Researcher: The target is a STAS/SEC14 domain-containing protein from Alphaproteobacteria, possibly one domain of it: MFSVGHGADHITLALSEGFLCFHLSGEVAPVDIETAMSIAAAAGMLRPDNRVLVDIRKFRGSVDWGMIREMRRYAPWVSRPGQRIRCAYLLPEGFGSFVTILASFFPGARHRAFRDQASALRWLAETRAAA

The starting design is a 94-residue minibinder: MDEKLFKILKKIAFRILAEIIKEIEKGGGDDDTEKEAINALQTQIRSQYRRVRKDTNVNPSDDEEDEELDEFVKEFAEFATDLIKFIKEWKKSR

A model of the two together, with the target as the first chain:
């Protein structure tokens, strides 16, 4: 795994059961999130068939929706329908609209929230696409 | 080290690292190429930071700051080594 940030305020990339997982902690700055994404892009980790877990249960910062929209430059295919991308989310309390807003920004991916990592990884591992 | 200069140092370091990762990805990533890339990373970070430090007209001659730069570069090289190992692990899992 590797981390970008400062102390308790960081983003970590890890592998769990072969899936790329993003773990956000504390008040991680938008610039550190962008840095981690630029590294992932440079390493060829951002692909049109990605299945990823995004864990923000420990995130304490403010959501920067402008920065999130700009992340499309690292994965432009998420703006196009018909992609086989799955994004599973682990959310803290009070994030009820998060997935709905992401789906409006990134229509090329399926976005689904889960209560626990095991359920998220089972969904990411499904071999049959839901019609 | 001055807070503004430290932010500049980090920006330089991560920019160069991203460029080097692209080159390793293109070249297949053997051990000798990776060692050369880590050495070039350290050299390029020092060179570009010192140029920027001079251009910002901040007090440039400070033995303590040069020691802090060397510590940062060594620690950043260890981070880059661990990152390359993670990238390899990811490639095996694909």
């Amino acid at each position: 795994m590797f981390s970008v940030g400062h102390g308790a305020d960081h983003i970590t990339l890890a592998l769990s059961e072969g899936f790329l997982c993003f773990h956000l902690s504390g008040e991680v700055a938008p610039v550190d999130i962008e840095t981690a994404m630029s590294i992932a892009a440079a390493a060829g980790m951002l692909r049109p068939d990605n299945r990823v877990l995004v864990d923000i249960r420990k995130f304490r910062g403010s959501v920067d929706w402008g920065m999130i929209r700009e992340m499309r430059r690292y994965a432009p295919w998420v703006s196009r329908p018909g992609q086989r991308i799955r994004c599973a989310y682990l959310l803290p309390e009070g994030f009820g609209s998060f997935v709905t807003i992401l789906a409006s920004f990134f229509p090329g991916a399926r976005h689904r929230a889960f209560r626990d990592q095991a359920s998220a990884l089972r969904w990411l591992a499904e071999t049959r696409a839901a019609a | 080290m001055d807070e503004k200069l430290f932010k500049i140092l980090k920006k330089i370091a991560f920019r160069i690292l991203a460029e080097i990762i692209k080159e390793i990805e293109k070249g297949g990533g053997d051990d000798d190429t990776e060692k050369e890339a880590i050495n070039a990373l350290q050299t390029q970070i020092r060179s570009q930071y010192r140029r920027v430090r001079k251009d910002t007209n901040v007090n440039p001659s400070d033995d303590e700051e040069d020691e802090e730069l060397d510590e940062f570069v060594k620690e950043f090289a260890e981070f880059a080594t661990d990152l390359i190992k993670f990238i390899k692990e990811w490639k095996k899992s694909r």

How does it sit?

Modeller: The structures and the effects of every sequence change are inferred from computer predictions, not measured. Two binder helices cover a largely hydrophobic surface. From helix 1, Phe14, Ile21 and Lys22 rest against the target helix bearing Thr35, Ile39, Ala42 and Ala43. From helix 3, Phe79, Leu83, Phe86, Ile87, Glu89 and Trp90 span the target's Ile39 and Ala43, its strands around Phe2 and Leu15, and its loop at Met45. The binder's terminal Arg94 lies near the target's Arg47.

Researcher: Does F14Y do anything to binding?

Modeller: Yes, it is predicted to strengthen it. Tyr14 lies against the target's Thr35 and Ile39 just as phenylalanine does. The added hydroxyl may suit a partly polar spot, but the contacts show no specific cause. This mutant becomes the parent sequence, the best design so far, on which further mutations are made.

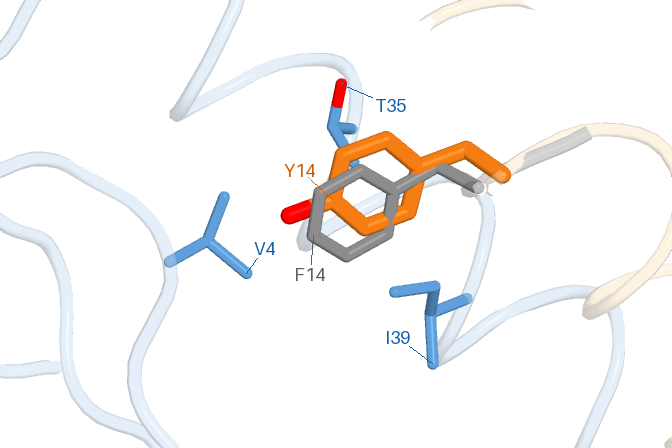
F14Y beside the target's Val4, Thr35 and Ile39, with the old side chain gray, the new one orange and target residues blue. Here and below, any dashes link polar atoms that lie close in one sampled model; the discussion ignores those that don't recur across predictions.

Researcher: Following F86L, how does the binder compare with the parent sequence?

Modeller: It is predicted to bind far worse. Phe86, in helix 3, nestles among the target's Met1, Phe2, Leu13, Ala14, Leu15, Leu20 and Met45. With leucine, the binder's placement becomes too uncertain to describe contacts. The smaller side chain probably underfills this hydrophobic pocket, and Phe86 stays.

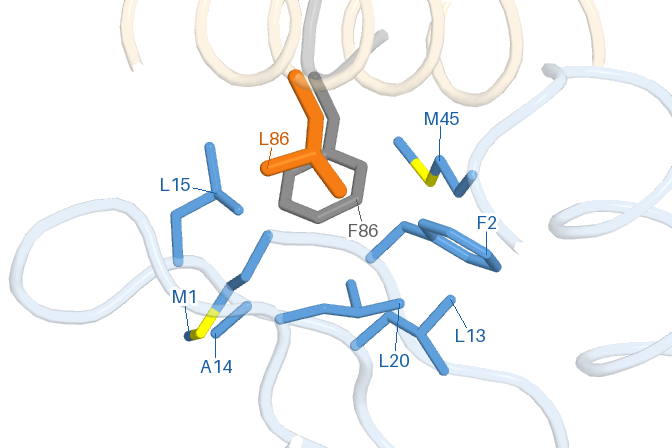
F86L with the target's Met1, Phe2, Leu13, Ala14, Leu15, Leu20 and Met45.

Researcher: After E25Q/R94K, does the binder attach better?

Modeller: No, it is expected to attach about as before. In helix 1, Glu25 only grazes the target's Ala42 and Ala43, whereas Gln25 leans on Ala43 and hydrogen-bonds to its backbone. Lys94 escapes the like-charge encounter with the target's Arg47 but finds no lasting partner. These apparent improvements bring no net gain, so neither is kept.

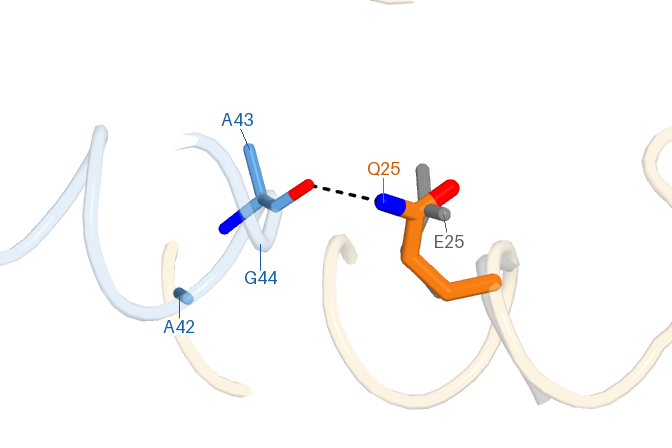
E25Q near the target's Ala42, Ala43 and Gly44.

Researcher: Is R94D bad news for binding?

Modeller: Yes, the prediction is much worse. A negative side chain might seem a natural partner for the target's Arg47, but Asp94 forms no salt bridge or other persistent contact. The contacts don't explain so large a loss. Arg94 remains.

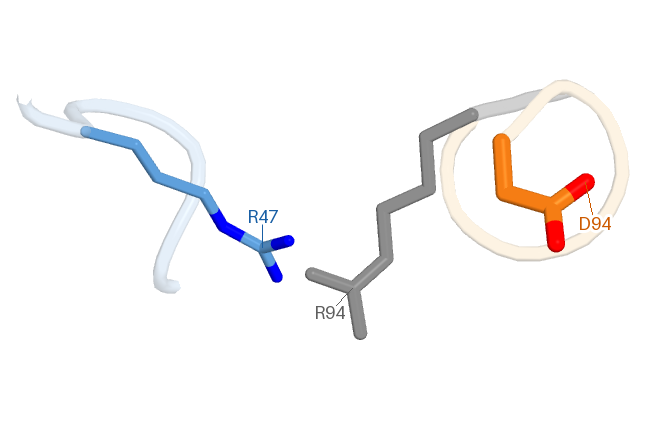
R94D near the target's Arg47.

Researcher: Evaluate the effect of W90L on affinity.

Modeller: Predicted affinity falls steeply. Trp90, late in helix 3, spreads across the target's Leu15, Gly44, Met45 and Arg47. The leucine mutant has no reliably modelled position on the target. A broad, flat indole probably bridges strand and loop in a way leucine cannot, and tryptophan is retained.

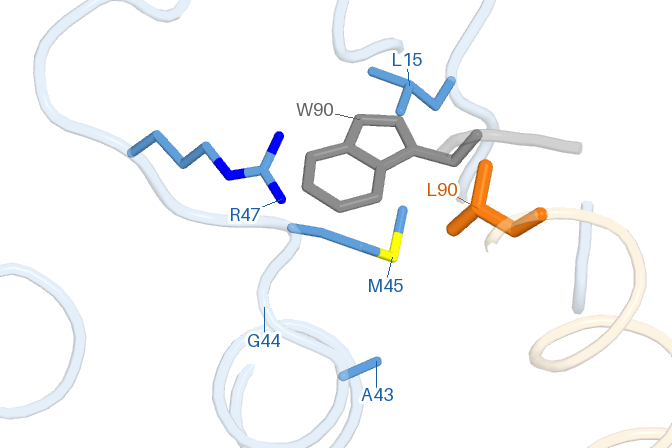
W90L with the target's Leu15, Ala43, Gly44, Met45 and Arg47.

Researcher: Does S93R change binding at all?

Modeller: Yes, it weakens predicted binding. Ser93, at the end of helix 3, brushes the target's Leu15 and Gly18, while arginine presses against Gly18. Despite that closer contact, a long, positive side chain may be awkward here. Serine stays.

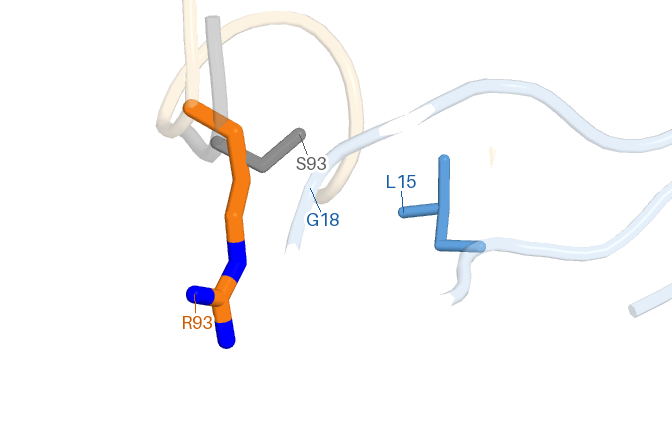
S93R beside the target's Leu15 and Gly18.

Researcher: How does G29F compare with the parent sequence?

Modeller: It is predicted to bind better. Neither glycine nor phenylalanine at this binder loop position holds a contact with the target, and the binder's Lys22 loosens its contact with the target's Ala42. Replacing a flexible glycine might steady the loop, but the contacts leave the gain unexplained. G29F joins the parent sequence.

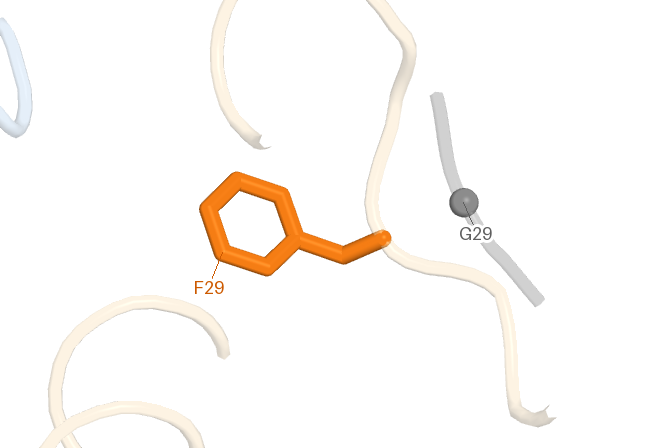
G29F, with no target residue close enough to be drawn.

Researcher: With A18I/K22A, does the binder attach better than before?

Modeller: Yes, far better in the prediction. Both positions are in helix 1. Ala18 just reaches the target's Ala42, whereas Ile18 fits against its Ser38 and Ile39. Position 22 skims the target's Ala42 as either lysine or alanine. Isoleucine plausibly fills a gap between the helices, though the two mutations come together and the credit cannot be divided. Both are carried forward.

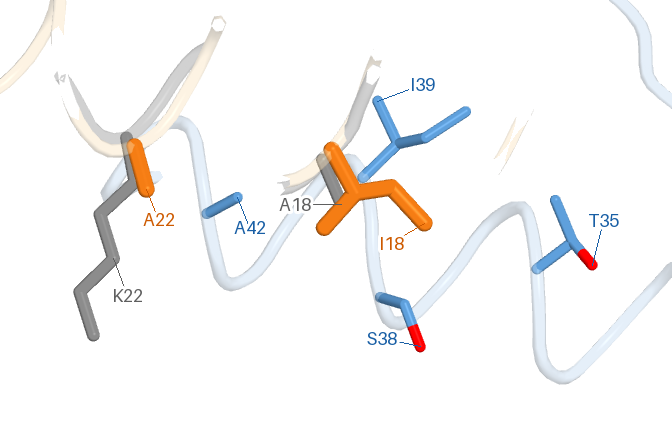
A18I/K22A along the target's Thr35, Ser38, Ile39 and Ala42.

Researcher: Does R94N hurt binding?

Modeller: No, it is predicted neither to hurt nor to help. In this parent sequence, Arg94 rests against the target's Arg47 despite their shared charge. Asn94 instead hydrogen-bonds to the backbone of the target's Gly18 and uses its own backbone to bond with Arg47. Meanwhile, the binder's Lys91 brings its positive charge near Arg47. Hydrogen bonds at an exposed chain end may be worth little, since water competes for them. The mutation is not adopted.

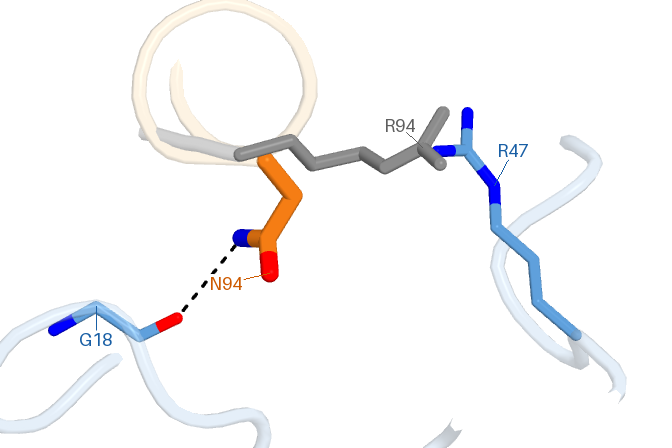
R94N near the target's Gly18 and Arg47.

Researcher: What is the effect of I21V/L83Y on affinity?

Modeller: Computed affinity decreases. Val21 loses isoleucine's hold on the target's Ala42 and Ala43. In helix 3, Tyr83 keeps leucine's contacts with the target's Phe2 and Ile39 and adds a hydrogen bond to the Ile39 backbone. Other binder residues shift: Ile18 gains the target's Ala42, Phe79 gains its Val4 and Ile39, and Tyr14 loses a contact it now has with Val4. The bulkier tyrosine may disturb the fit, but this mutant alone cannot assign blame. Neither mutation is kept.

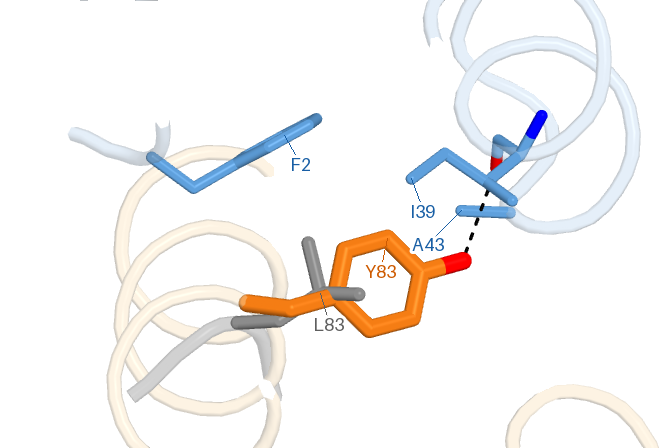
L83Y against the target's Phe2, Ile39 and Ala43.

Researcher: Does R94K by itself do anything to binding?

Modeller: Not really, it is predicted to be neutral. Lys94 gives up arginine's direct contact with the target's Arg47 while leaving a positive charge nearby. That contact appears dispensable, and the parent sequence is unchanged.

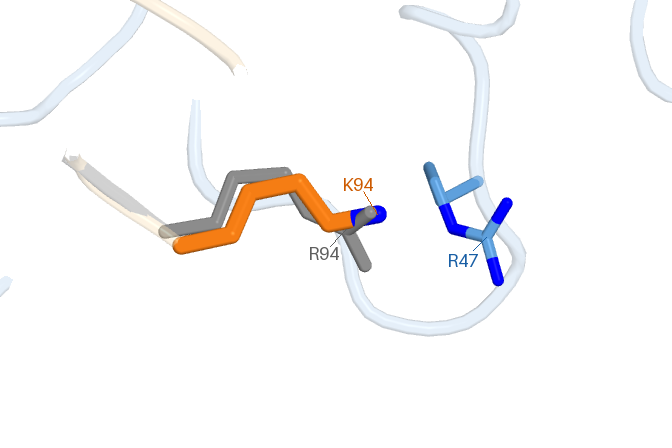
R94K near the target's Arg47.

Researcher: Following E25N, how does binding compare?

Modeller: It is comparable in the prediction. Glu25 now sits against the target's Ala43, and Asn25 does the same. This spot seems to need neither glutamate's charge nor its length. Without a gain, Glu25 stays.

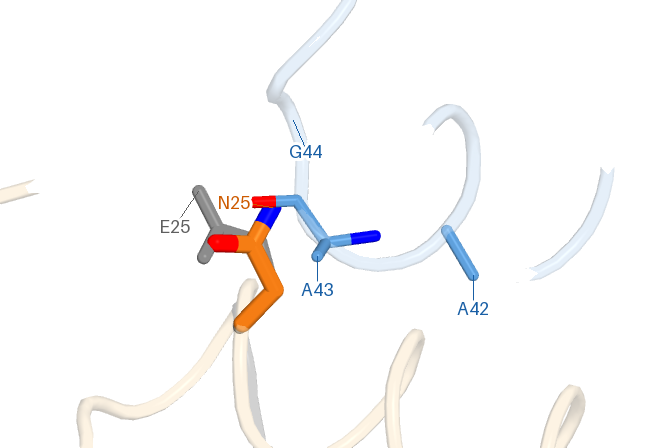
E25N beside the target's Ala42, Ala43 and Gly44.

Researcher: Does F86L make the present parent sequence attach better?

Modeller: No, it is expected to attach less well. This time Leu86 can be placed in the pocket, where it keeps phenylalanine's partners except the target's Leu20. The binder's Arg94 gains a salt bridge with the target's Asp49, which does not make up the loss. The intervening mutations may cushion the change, but the pocket still seems to favor the ring's reach, so Phe86 remains.

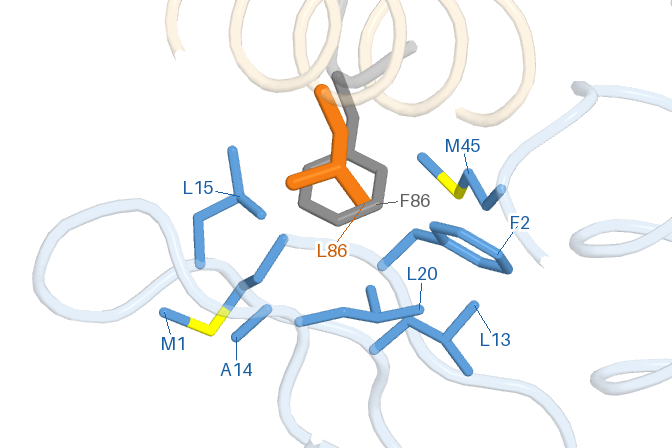
F86L among the target's Met1, Phe2, Leu13, Ala14, Leu15, Leu20 and Met45.

Researcher: Is I21V alone bad news?

Modeller: No, the prediction is neither good nor bad. Val21 here preserves isoleucine's contacts with the target's Ala42 and Ala43, so a slightly smaller branched side chain seems sufficient. That points to L83Y, alone or through its pairing with valine, as the source of the earlier loss. Ile21 is retained.

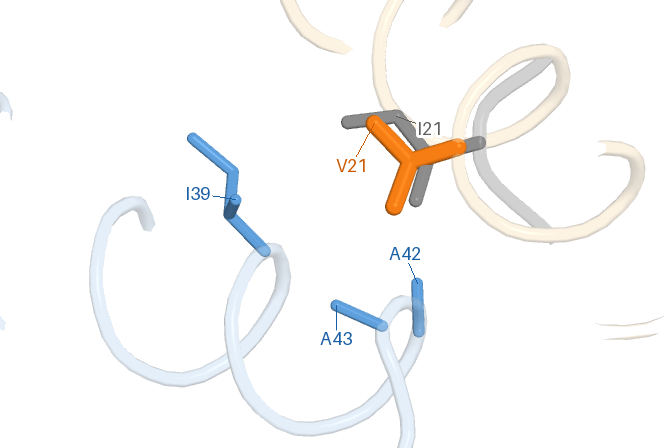
I21V beside the target's Ile39, Ala42 and Ala43.

Researcher: Evaluate I18L for its effect on affinity.

Modeller: Modelled affinity drops sharply. Leu18 meets the same target residues as isoleucine, Ser38 and Ile39, while the binder's Ile21 gains the target's Ile39 and Tyr14 loses its Val4. The two side chains are equal in size, but isoleucine branches closer to the backbone. That shape probably determines how helix 1 seats itself. Ile18 stays.

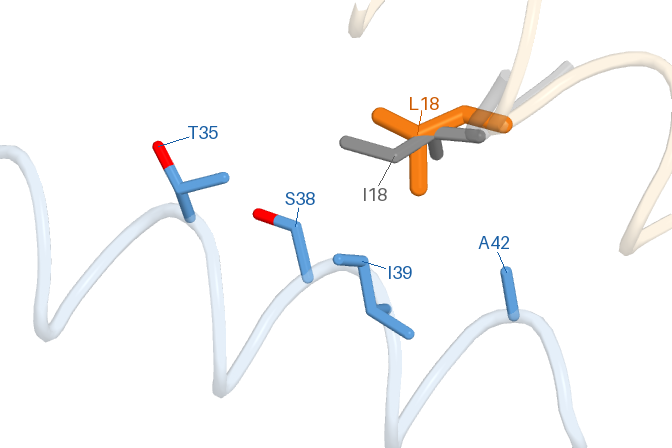
I18L against the target's Thr35, Ser38, Ile39 and Ala42.

Researcher: Does E25N/Q42G affect binding?

Modeller: Yes, it is predicted to weaken it. Asn25 keeps glutamate's contact with the target's Ala43. The binder's position 42, in helix 2, has no regular contact with the target as either residue. Since E25N alone is neutral, Q42G is the likelier cause, perhaps because glycine destabilizes a helix that supports the binding face. Both are left out.

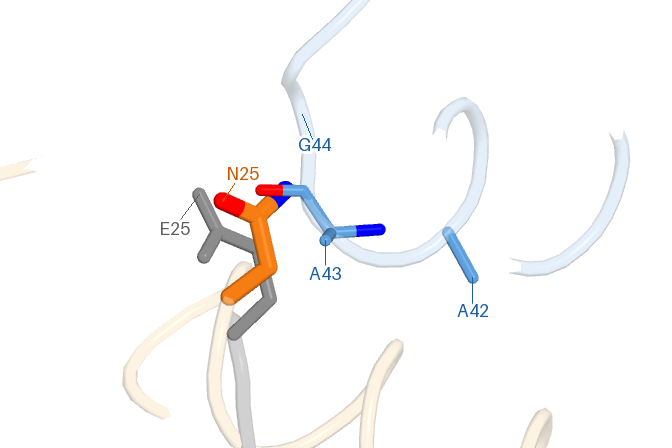
E25N near the target's Ala42, Ala43 and Gly44.

Researcher: How does D70E/F86L compare with the parent sequence?

Modeller: It is expected to bind worse. Position 70, in helix 3, stays clear of the target as aspartate or glutamate. Leu86 again falls short of the target's Leu20, and the salt bridge from the binder's Arg94 to the target's Asp49 returns. This resembles F86L alone, with no sign of rescue by D70E, so the parent sequence stands.

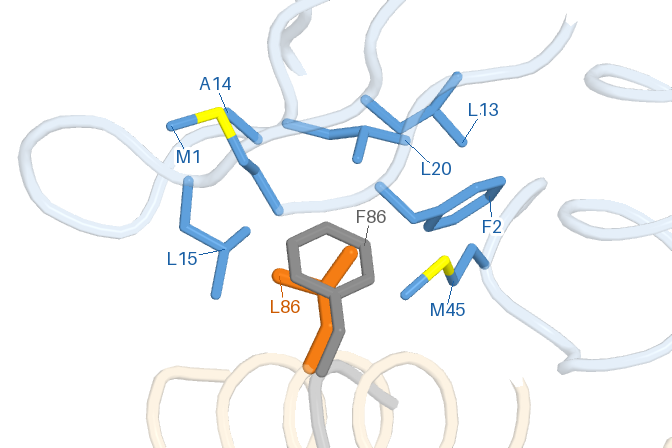
F86L within reach of the pocket formed by the target's Met1, Phe2, Leu13, Ala14, Leu15, Leu20 and Met45.

Researcher: After E25N/R94N, does the binder attach better?

Modeller: No, predicted attachment is about as before. Asn25 still rests on the target's Ala43, and Asn94 again trades arginine's contact for hydrogen bonds with the target's Gly18 and Arg47. The binder's Lys91 also bonds to the target's Ala43 backbone. The two individually neutral mutations remain neutral together, and neither is adopted.

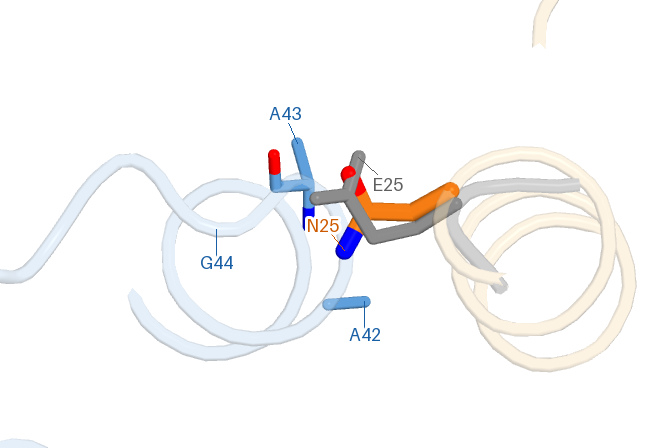
E25N alongside the target's Ala42, Ala43 and Gly44.

Researcher: Is F86L/S93K bad news for binding?

Modeller: Yes, predicted binding is far worse. Leu86 retains only the target's Met1 and Phe2, and Lys93 loses serine's light touch on its Leu15 and Gly18. The binder's Ile87 also parts from the target's Met45, and Trp90 from its Arg47. The loss exceeds that from F86L alone on this parent sequence, suggesting that lysine at 93 is unwelcome, as arginine is. Neither mutation is kept.

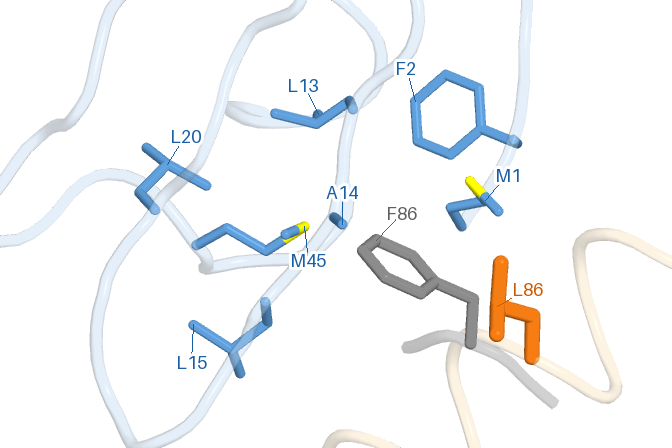
F86L shown with the target's Met1, Phe2, Leu13, Ala14, Leu15, Leu20 and Met45.

Researcher: Which design is best overall?

Modeller: The one carrying F14Y/A18I/K22A/G29F, which has a confidently modelled interface and is predicted to bind far better than the start: MDEKLFKILKKIAYRILIEIIAEIEKGGFDDDTEKEAINALQTQIRSQYRRVRKDTNVNPSDDEEDEELDEFVKEFAEFATDLIKFIKEWKKSR

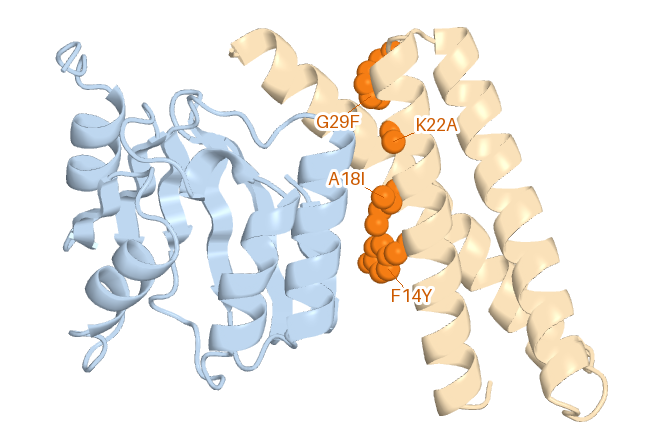
The whole final complex, with the target pale blue, the binder pale orange and side chains that differ from the start as orange spheres.

Researcher: What does this target want from a binder?

Modeller: The predictions favor closely fitted hydrophobic side chains on two helices. Helix 3 needs large aromatics: Phe86 in the pocket that includes the target's Leu20, and Trp90 across its Leu15 and Met45. The binder's Phe79, Leu83 and Ile87 flank them. On helix 1, the predictions favor Tyr14 by the target's Val4, Thr35 and Ile39, Ile18 against its Ser38 and Ile39, and isoleucine or valine at 21 over its Ala42 and Ala43. Ala22 accompanies Ile18 without a separately established benefit, and Phe29 helps for reasons the contacts don't reveal.

Binder positions 25 and 94 accept several polar side chains, but extra hydrogen bonds there bring no predicted gain. The predictions argue against leucine at 18, 86 or 90, aspartate at 94 and long positive side chains at 93, and, less directly, against tyrosine at 83 and glycine at 42 in helix 2.